Tuning an antibody Fv against a bacterial DUF1330 protein

The target is a bacterial DUF1330 domain-containing protein.

Target sequence: MRYARAIIGTHRNRPLHDFMPDSAPAYLIGHITIKDEAKWARYRAGVPATLEPWGGELVFRGRRAAVLAGHHDATDTVVLRFPDLASLQGWFNSSAYQALIPVREQAADVVLVAYES

Starting Fv, numbered sequentially along each chain: VH: EVQLVQSGAEVKKPGSSVKVSCKASGGDFSYSIISWVRQAPGQGLEWMGAILPLVDKTNYAQKFQGRVTITADESTSTAYMELSSLRSEDTAVYYCARLDLGRHDSNYWGQGTLVTVSS VL: NFMLTQPHSVSESPGKTVTISCTRSSGSIGSYAVQWYQQRPGSAPTTVIYENSYRPSGVPDRFSGSIDSSSNSASLTISGLKTEDEADYYCQSFDSGAFAYVFGGGTKLTVL

Structure prediction before any mutation:
């Protein structure tokens, strides 16, 4: 089999206007156990305004349907996407988001994890 | 637009109490952190405490613990700061400052309330 | 939980640049955003920088803010200094864990 030769064969040039981004998107994944539905709704309503200056976007919100393997106690999950890790960190450390944390803490137990891509 | 209007100047005797009001307009009052900050003549800004009405969360600076009470009336969009057992060193301008959780811009400040404690 | 330390005073001539530092005593300066306030005598403070480096509408772009993790400090920089910039300047962070505002001691800026 000459697979390796075919793979090594050619490297195509990108069009002039294509470029490699200097940074990759970053993701926040939140695993949530809701303690107070009303306060969670208020917290959730406040988050979008905090995301705007940092280019943050909600890309997924879901309720756990099943654990297919392993162990996972949280019932809800959110995924936020940011232009880069610096933007995600800036958002998390912003006064606007930090001020929501007292509401978040009465509303839910959370695990928030930042990921590079 | 967000505005904060405080109650007028007060002259108090040592040992008494003062209650300063801070009426907010614009935004969602319950969804705001209202801080109280004082400034004695020629001195810096000194944080006294804060309230977030939405979750009835309060905290006070250790120096004022036991003497200060901060409350909010959501129906009138008004926060209050009460300082008891007044002494002459409590003479200061008292400010309220607001951070609206639904916005991501700056804190807004009231005009200040002069409280003078003299015998 | 932590303190913010500022120089007591700074001075500089009109047209020059001044930098006011704000050093955090414990924990990372980057873990809570820093605000800067200007206060003229007899007036309430007004915000000149929020979220480390952003200017409210109406604040001239000669005001800038930054943080430096190596010195664990924030800085307010005023370029093209004008006599109207003579004021007291305060840095501030919100400690969400303690539900507390933390103010620096203030810096008197004199424009000679």
């Amino acid at each position: 089999m000459r697979y390796a030769r075919a793979i090594i064969g050619t490297h195509r040039n990108r069009p002039l206007h294509d470029f490699m981004p200097d940074s990759a998107p970053a993701y926040l994944i939140g695993h949530i156990t809701i303690k107070d539905e009303a306060k969670w709704a208020r917290y959730r309503a406040g988050v979008p305004a905090t995301l705007e200056p940092w280019g943050g976007e909600l890309v997924f919100r879901g309720r756990r349907a099943a654990v297919l393997a392993g162990h996972h106690d949280a019932t809800d999950t959110v995924v936020l996407r940011f232009p880069d890790l610096a933007s995600l960190q800036g958002w998390f450390n912003s006064s606007a988001y930090q001020a929501l944390i007292p509401v978040r803490e009465q509303a839910a137990d959370v695990v928030l994890v930042a990921y590079e891509s | 637009e967000v505005q904060l209007v405080q109650s007028g100047a007060e002259v108090k005797k040592p040992g008494s109490s003062v209650k300063v009001s801070c009426k907010a307009s614009g935004g969602d009052f319950s969804y705001s952190i209202i801080s109280w900050v004082r400034q004695a003549p020629g001195q810096g800004l000194e944080w006294m405490g804060a309230i977030l009405p939405l979750v009835d969360k309060t905290n006070y600076a250790q120096k004022f613990q036991g003497r200060v009470t901060i409350t909010a009336d959501e129906s009138t969009s008004t926060a209050y700061m009460e300082l008891s057992s007044l002494r002459s060193e409590d003479t200061a301008v008292y400010y309220c400052a607001r951070l609206d959780l639904g916005r991501h811009d700056s804190n807004y400040w009231g005009q200040g309330t002069l409280v003078t404690v003299s015998s | 939980n932590f303190m913010l330390t500022q120089p007591h005073s700074v001075s500089e001539s009109p047209g020059k640049t001044v930098t006011i530092s704000c050093t955090r005593s414990s924990g990372s300066i980057g873990s809570y955003a820093v605000q800067w306030y200007q206060q003229r005598p007899g007036s309430a403070p007004t915000t000149v920088i929020y979220e480390n480096s952003y200017r409210p509408s109406g604040v001239p772009d000669r005001f800038s803010g930054s943080i430096d993790s190596s010195s664990n400090s924030a800085s307010l920089t005023i370029s093209g200094l004008k006599t109207e910039d003579e004021a007291d300047y305060y840095c501030q962070s919100f400690d969400s864990g303690a539900f507390a505002y933390v103010f620096g001691g203030g810096t008197k800026l004199t424009v000679l």

All structures and outcomes here are computed predictions, untested by experiment.

Q: Light Phe99 rests against target Pro102. Does light F99M strengthen predicted binding?

A: No, predicted binding gets weaker, and the starting design remains the parent. The candidate has no reliable pose, but the proline may prefer a flat ring to a flexible chain.

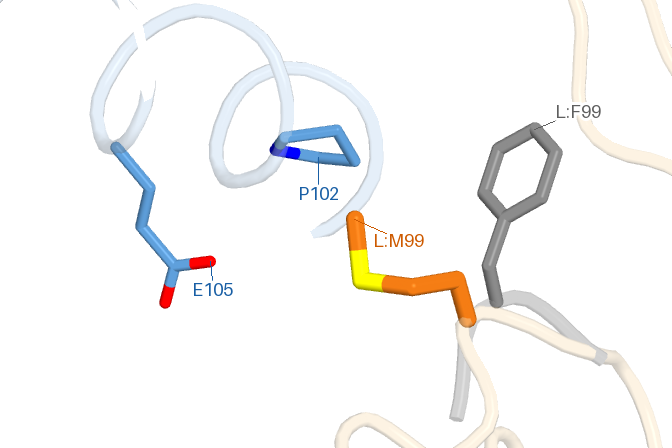
Light F99M, with the old side chain gray, the new one orange, and target Pro102 and Glu105 blue. These views use one predicted model apiece and draw its polar contacts as dashes; the description keeps to bonds found in a majority of the models.

Q: Heavy Asp28 forms a salt bridge with target Arg42. Is the heavy D28F candidate likely to gain or lose affinity?

A: It is predicted to lose affinity, and cannot be placed with confidence. Phenylalanine has no charge to pair with the arginine, which may contribute.

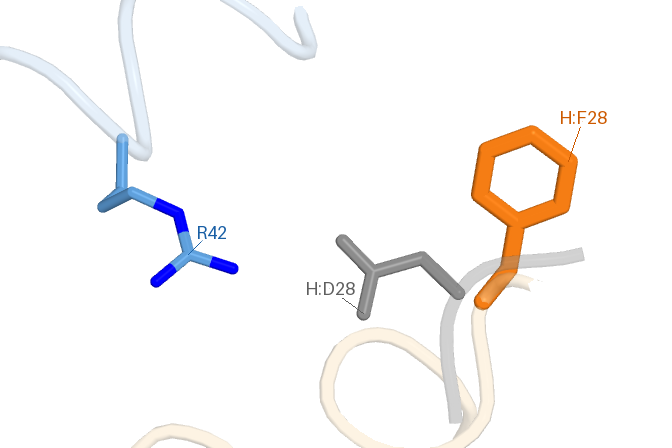
Heavy D28F laid onto the parent's pose, beside target Arg42.

Q: Heavy Val55 touches target Lys39, Val103 and Gln106, and its backbone hydrogen-bonds to that glutamine. Is heavy V55T likely to strengthen binding?

A: No, it is expected to weaken it, and no dependable pose emerges. Threonine resembles valine in shape, so the trouble is probably its hydroxyl in a largely nonpolar contact.

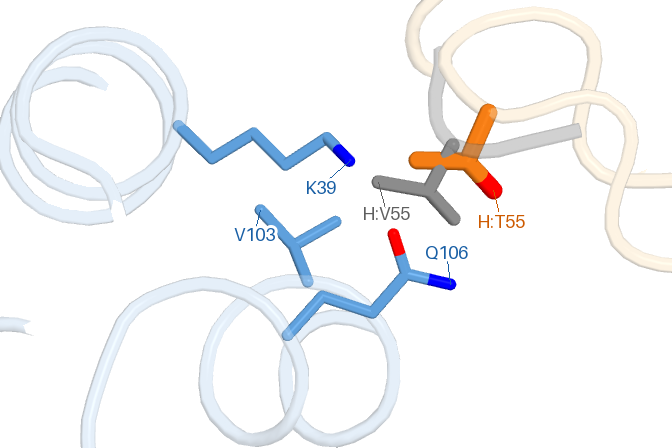
Heavy V55T laid onto the parent's pose, with target Lys39, Val103 and Gln106.

Q: Light Tyr32 lies against target Gln98. Does light Y32N damage modelled binding?

A: It doesn't; modelled binding improves, and this candidate becomes the parent. The asparagine only grazes target Asn93 and Gln98. Heavy Tyr31, Leu99 and Leu101 gain contact with target Ala45, Ser95 and Ala96 respectively, while heavy Tyr31 leaves target Leu100 and heavy Val55 leaves target Gln106. Removing the bulky ring may let the Fv settle differently.

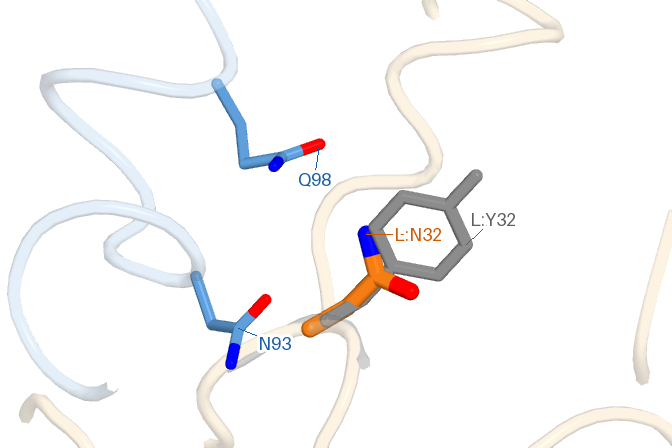
Light Y32N with target Asn93 and Gln98.

Q: Heavy Tyr31 now touches target Ala45 and Gly46. Is complex formation favoured or disfavoured by heavy Y31F?

A: Neither; predicted formation is about the same, and the parent stays. The pose shifts, bringing the ring against target Arg42, Gly46, Leu100 and Val103. Heavy Asp28 regains its salt bridge, which the parent lacks, while heavy Leu99 and Leu101 lose their recent contacts. These changes may cancel out.

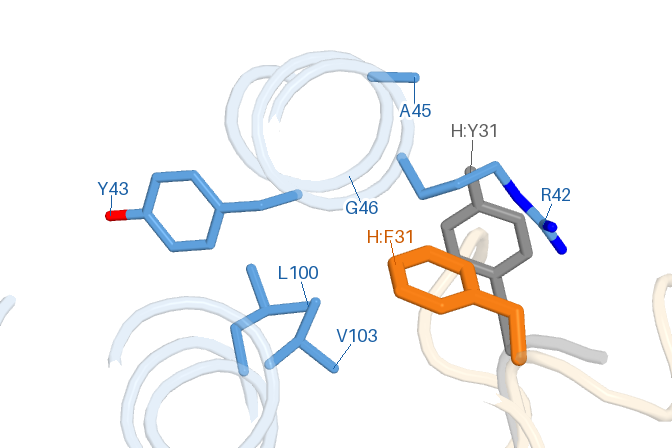
Heavy Y31F with target Arg42, Ala45, Gly46, Leu100 and Val103.

Q: Light Ser96 touches and hydrogen-bonds to target Gln98. What does light S96Q do to predicted affinity?

A: It lowers predicted affinity. The contact survives without the hydrogen bond, and elsewhere heavy Tyr31 leaves target Ala45 and light Tyr54 leaves target Trp54. Glutamine is probably too long to bond where serine does.

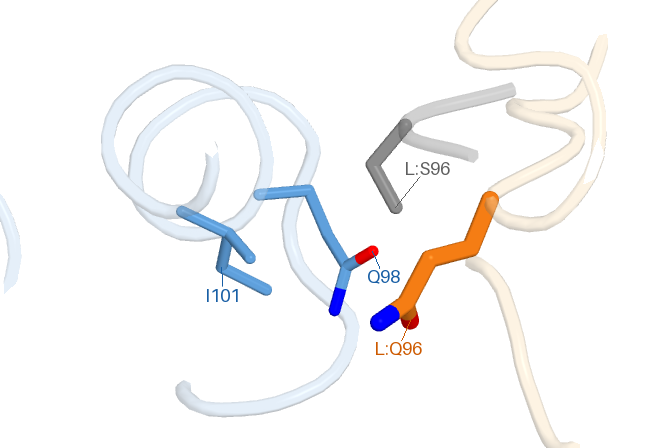
Light S96Q with target Gln98 and Ile101.

Q: Light Gln35 hydrogen-bonds to target Ser95. Does light Q35D strengthen computed binding?

A: No, computed binding weakens. Aspartate scarcely reaches the serine, and the pose shifts, trading heavy-chain contacts at target Ala45, Ser95 and Ala96 for others at Arg42 and Val103. A shorter, charged side chain seems a poor substitute for the neutral amide.

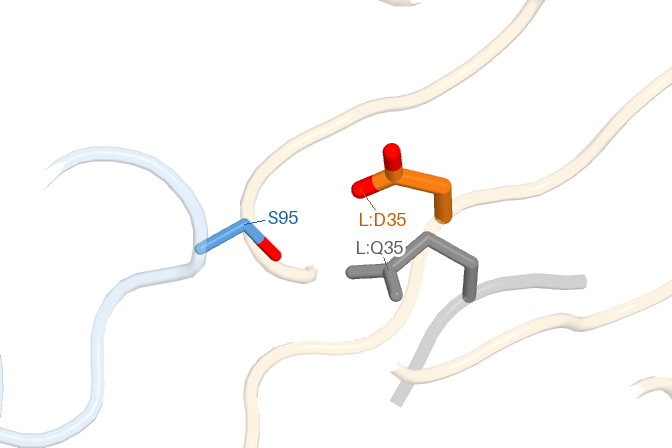
Light Q35D with target Ser95.

Q: Heavy Gly102 just brushes target Ala49. Is the heavy G102V candidate likely to gain or lose affinity?

A: It is expected to lose affinity, even though valine sits more firmly against the alanine. The contacts don't explain this; perhaps the loop needs glycine's backbone freedom.

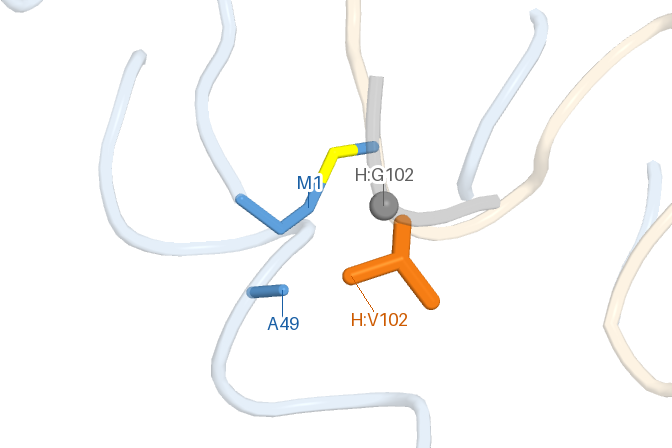
Heavy G102V with target Met1 and Ala49, the parent laid onto the new pose.

Q: Light Phe99 still rests on target Pro102. Is light F99G likely to strengthen binding?

A: No, predicted binding is far weaker, with no trustworthy pose. Glycine removes the side chain entirely and may loosen the loop. Together with the methionine result, this suggests that the aromatic ring matters.

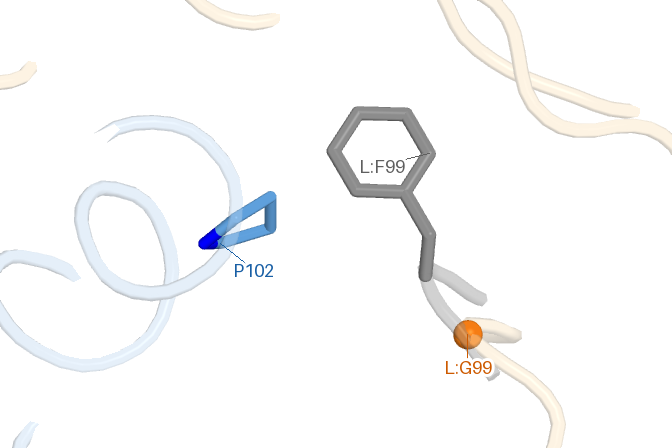
Light F99G laid onto the parent's pose, beside target Pro102.

Q: Heavy Lys57 makes no lasting contact with the target. Does heavy K57L damage predicted binding?

A: It doesn't; predicted binding improves, making this the new parent. Leucine meets target Pro102, whose nonpolar ring probably suits it better than a charged lysine. Heavy Tyr31 also moves from target Ala45 to Ala49, while heavy Leu101 loses target Leu100 and light Tyr54 loses target Trp54.

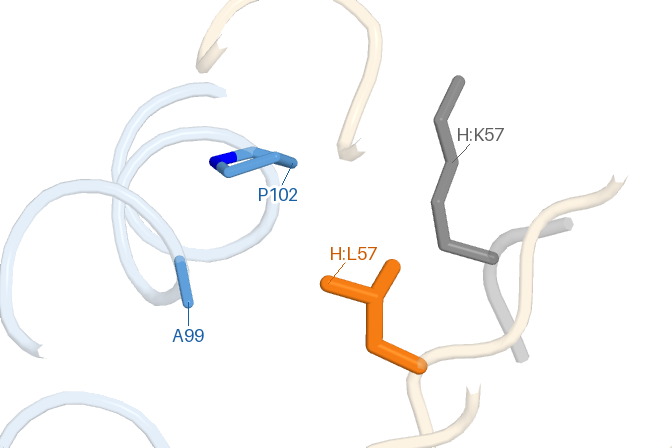
Heavy K57L with target Ala99 and Pro102.

Q: Heavy Arg103 skims target Pro53. Is complex formation favoured or disfavoured by heavy R103H?

A: Neither; modelled formation is essentially unaffected, so the parent stays. Histidine finds no consistent partner, and the arginine probably contributes little to begin with.

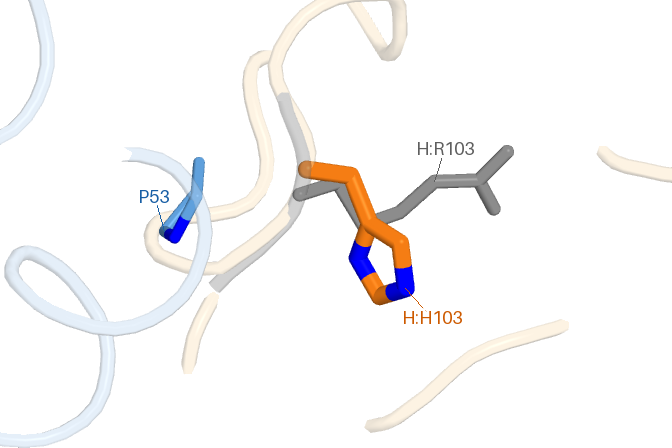
Heavy R103H with target Pro53.

Q: Heavy Leu99 touches target Ser95, and light Asn32 now hydrogen-bonds to target Gln98. What do heavy L99Y and light N32Y together do to computed affinity?

A: Computed affinity falls. Heavy Tyr99 covers target Ser95 and Ala96, light Tyr32 leans on target Gln98 without the hydrogen bond, and light Gly30 loses its backbone bond to target Asn93. This fits the earlier preference for light Asn32, though neither swap can be blamed alone.

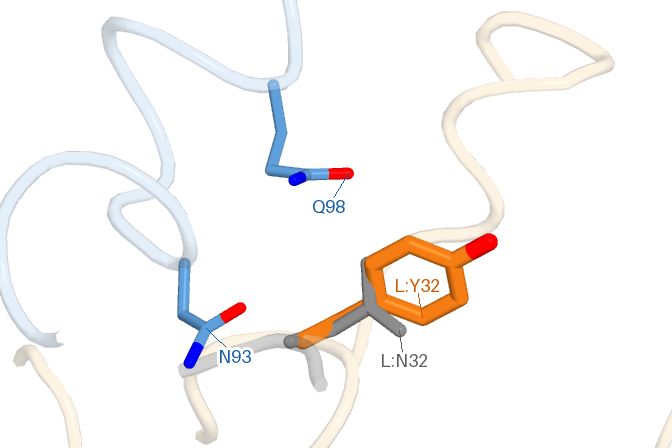
Light N32Y with target Asn93 and Gln98.

Q: Heavy Val55 now nestles against target Arg42, Leu100 and Val103. Does heavy V55I strengthen predicted binding?

A: No, predicted binding stays about the same, and the parent is kept. Isoleucine holds only the arginine, adding a backbone hydrogen bond to it, and heavy Leu57 loses target Pro102. The position seems to tolerate extra nonpolar bulk better than threonine's polarity.

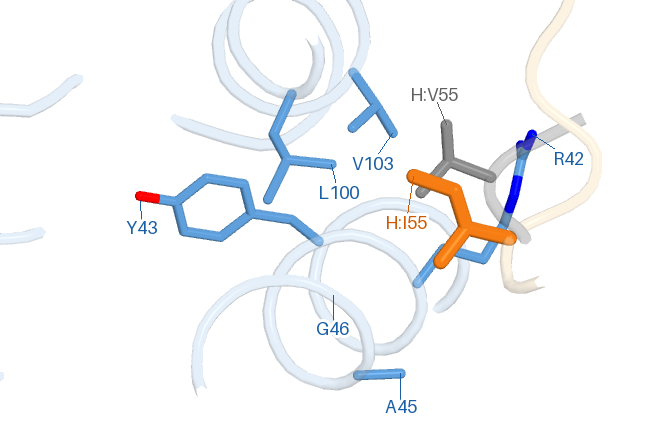
Heavy V55I with target Arg42, Leu100, Val103 and their neighbours.

Q: Light Phe94 lies against target Gln98, while light Ala98 has no regular target partner. Is a candidate with light F94S and light A98K likely to gain or lose affinity?

A: It is predicted to gain affinity, and both swaps pass into the parent. Light Ser94 only grazes target Gln98, light Lys98 brushes target Pro102, and light Tyr54 regains target Trp54. The light chain may be seated better, but these contacts explain little, and the two swaps cannot be separated.

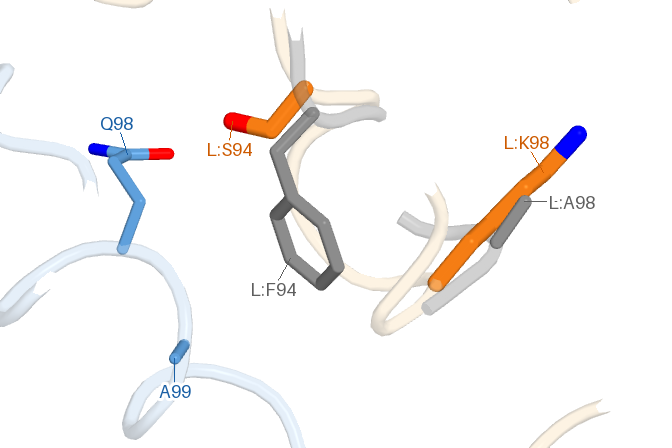
Light F94S and light A98K with target Gln98 and Ala99.

Q: Heavy Ile33 touches target Ala99, and the backbone of light Gly30 hydrogen-bonds to target Asn93. Are heavy I33V and light G30P together likely to strengthen binding?

A: No, they are predicted to be neutral, and neither is kept. Valine hardly reaches the alanine, proline preserves the bond, and light Gly97 adds a backbone bond to target Gln98. A small loss may offset a small gain.

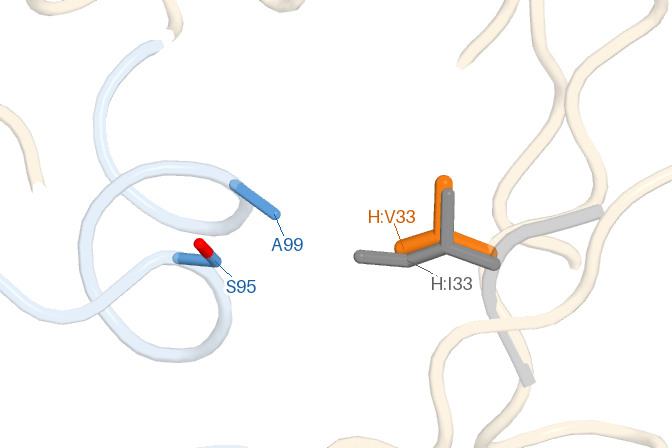
Heavy I33V with target Ser95 and Ala99.

Q: Heavy Leu57 sits on target Pro102, and light Ser31 grazes target Asn93 and Gln98. Do heavy L57D and light S31G damage modelled binding?

A: They do; modelled binding suffers. Aspartate nearly loses the proline, glycine keeps serine's faint contacts, and heavy Leu54 picks up target Ala45. A charge in place of a nonpolar contact is a plausible cause, though the glycine could also contribute.

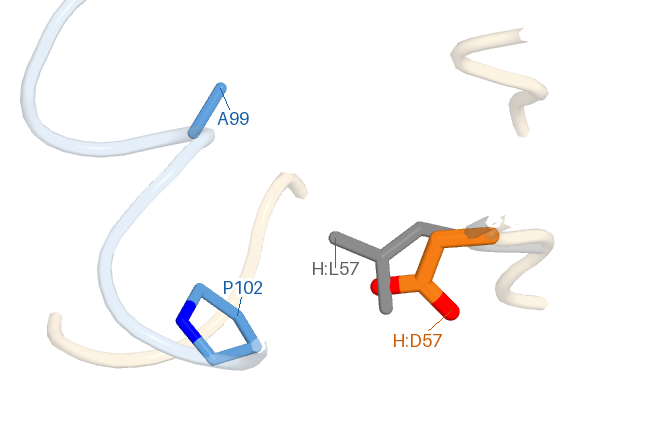
Heavy L57D with target Ala99 and Pro102.

Q: Heavy Arg103 lightly touches target Pro53, as light Ser31 does target Asn93 and Gln98. Is complex formation favoured or disfavoured by heavy R103F with light S31Q?

A: Neither; predicted formation hardly changes, and the parent stays. Phenylalanine skims target Ile7 and Ile8, glutamine keeps serine's slight contacts, and light Gly97 gains a backbone bond to target Gln98. Both swapped positions appear peripheral.

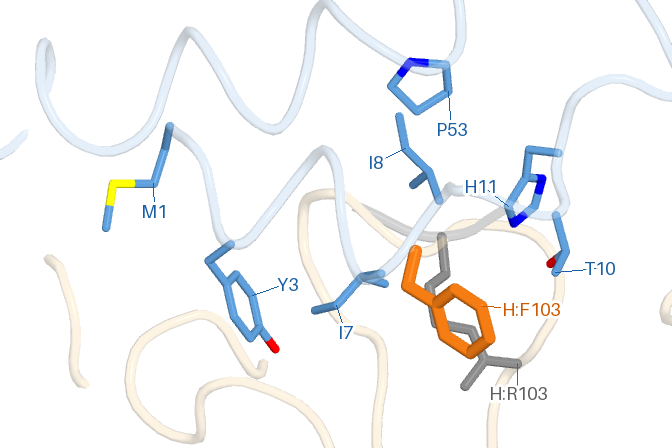
Heavy R103F with target Ile7, Ile8, Pro53 and nearby residues.

The best design carries heavy K57L with light Y32N, F94S and A98K. It is predicted to bind far better than the start, with a confidently modelled interface.

Final sequence: VH: EVQLVQSGAEVKKPGSSVKVSCKASGGDFSYSIISWVRQAPGQGLEWMGAILPLVDLTNYAQKFQGRVTITADESTSTAYMELSSLRSEDTAVYYCARLDLGRHDSNYWGQGTLVTVSS VL: NFMLTQPHSVSESPGKTVTISCTRSSGSIGSNAVQWYQQRPGSAPTTVIYENSYRPSGVPDRFSGSIDSSSNSASLTISGLKTEDEADYYCQSSDSGKFAYVFGGGTKLTVL

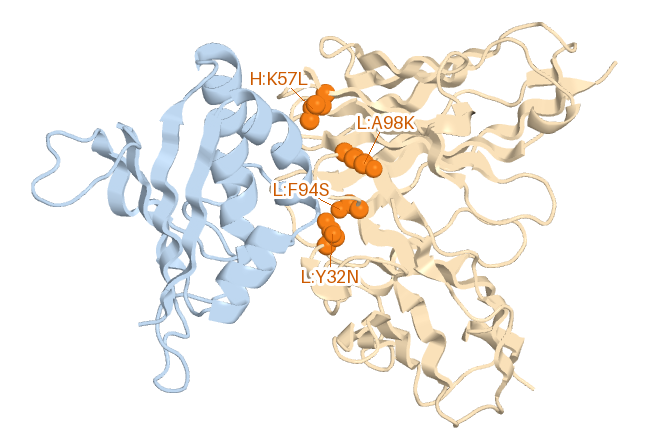
The final complex, with the target pale blue, the binder pale orange and the side chains that differ from the start as orange spheres.

Against this target, the predictions favour nonpolar side chains on its helices. Heavy Val55 meets target Arg42, Leu100 and Val103, heavy Leu57 covers target Pro102, and heavy Ile33 and the aromatic light Phe99 share target Ala99. Heavy Leu99 and Leu101 extend this surface over target Ser95, Ala96 and Thr50, while the rings of heavy Tyr31, heavy His104 and light Tyr54 meet target Ala49, Pro53 and Trp54 respectively.

From the light chain, they favour polar groups of suitable reach: short Asn32 and Ser96 for target Gln98, longer Gln35 and Glu51 for target Ser95, and the backbones of Gly30 and Ala33 for target Asn93. Light Ser94 and Lys98 are favoured as a pair.

The predictions argue against removing the ring of light Phe99, adding bulk at light 32, light 96 or heavy 102, and placing aspartate at light 35, phenylalanine at heavy 28, a polar group at heavy 55 or, probably, a charge at heavy 57.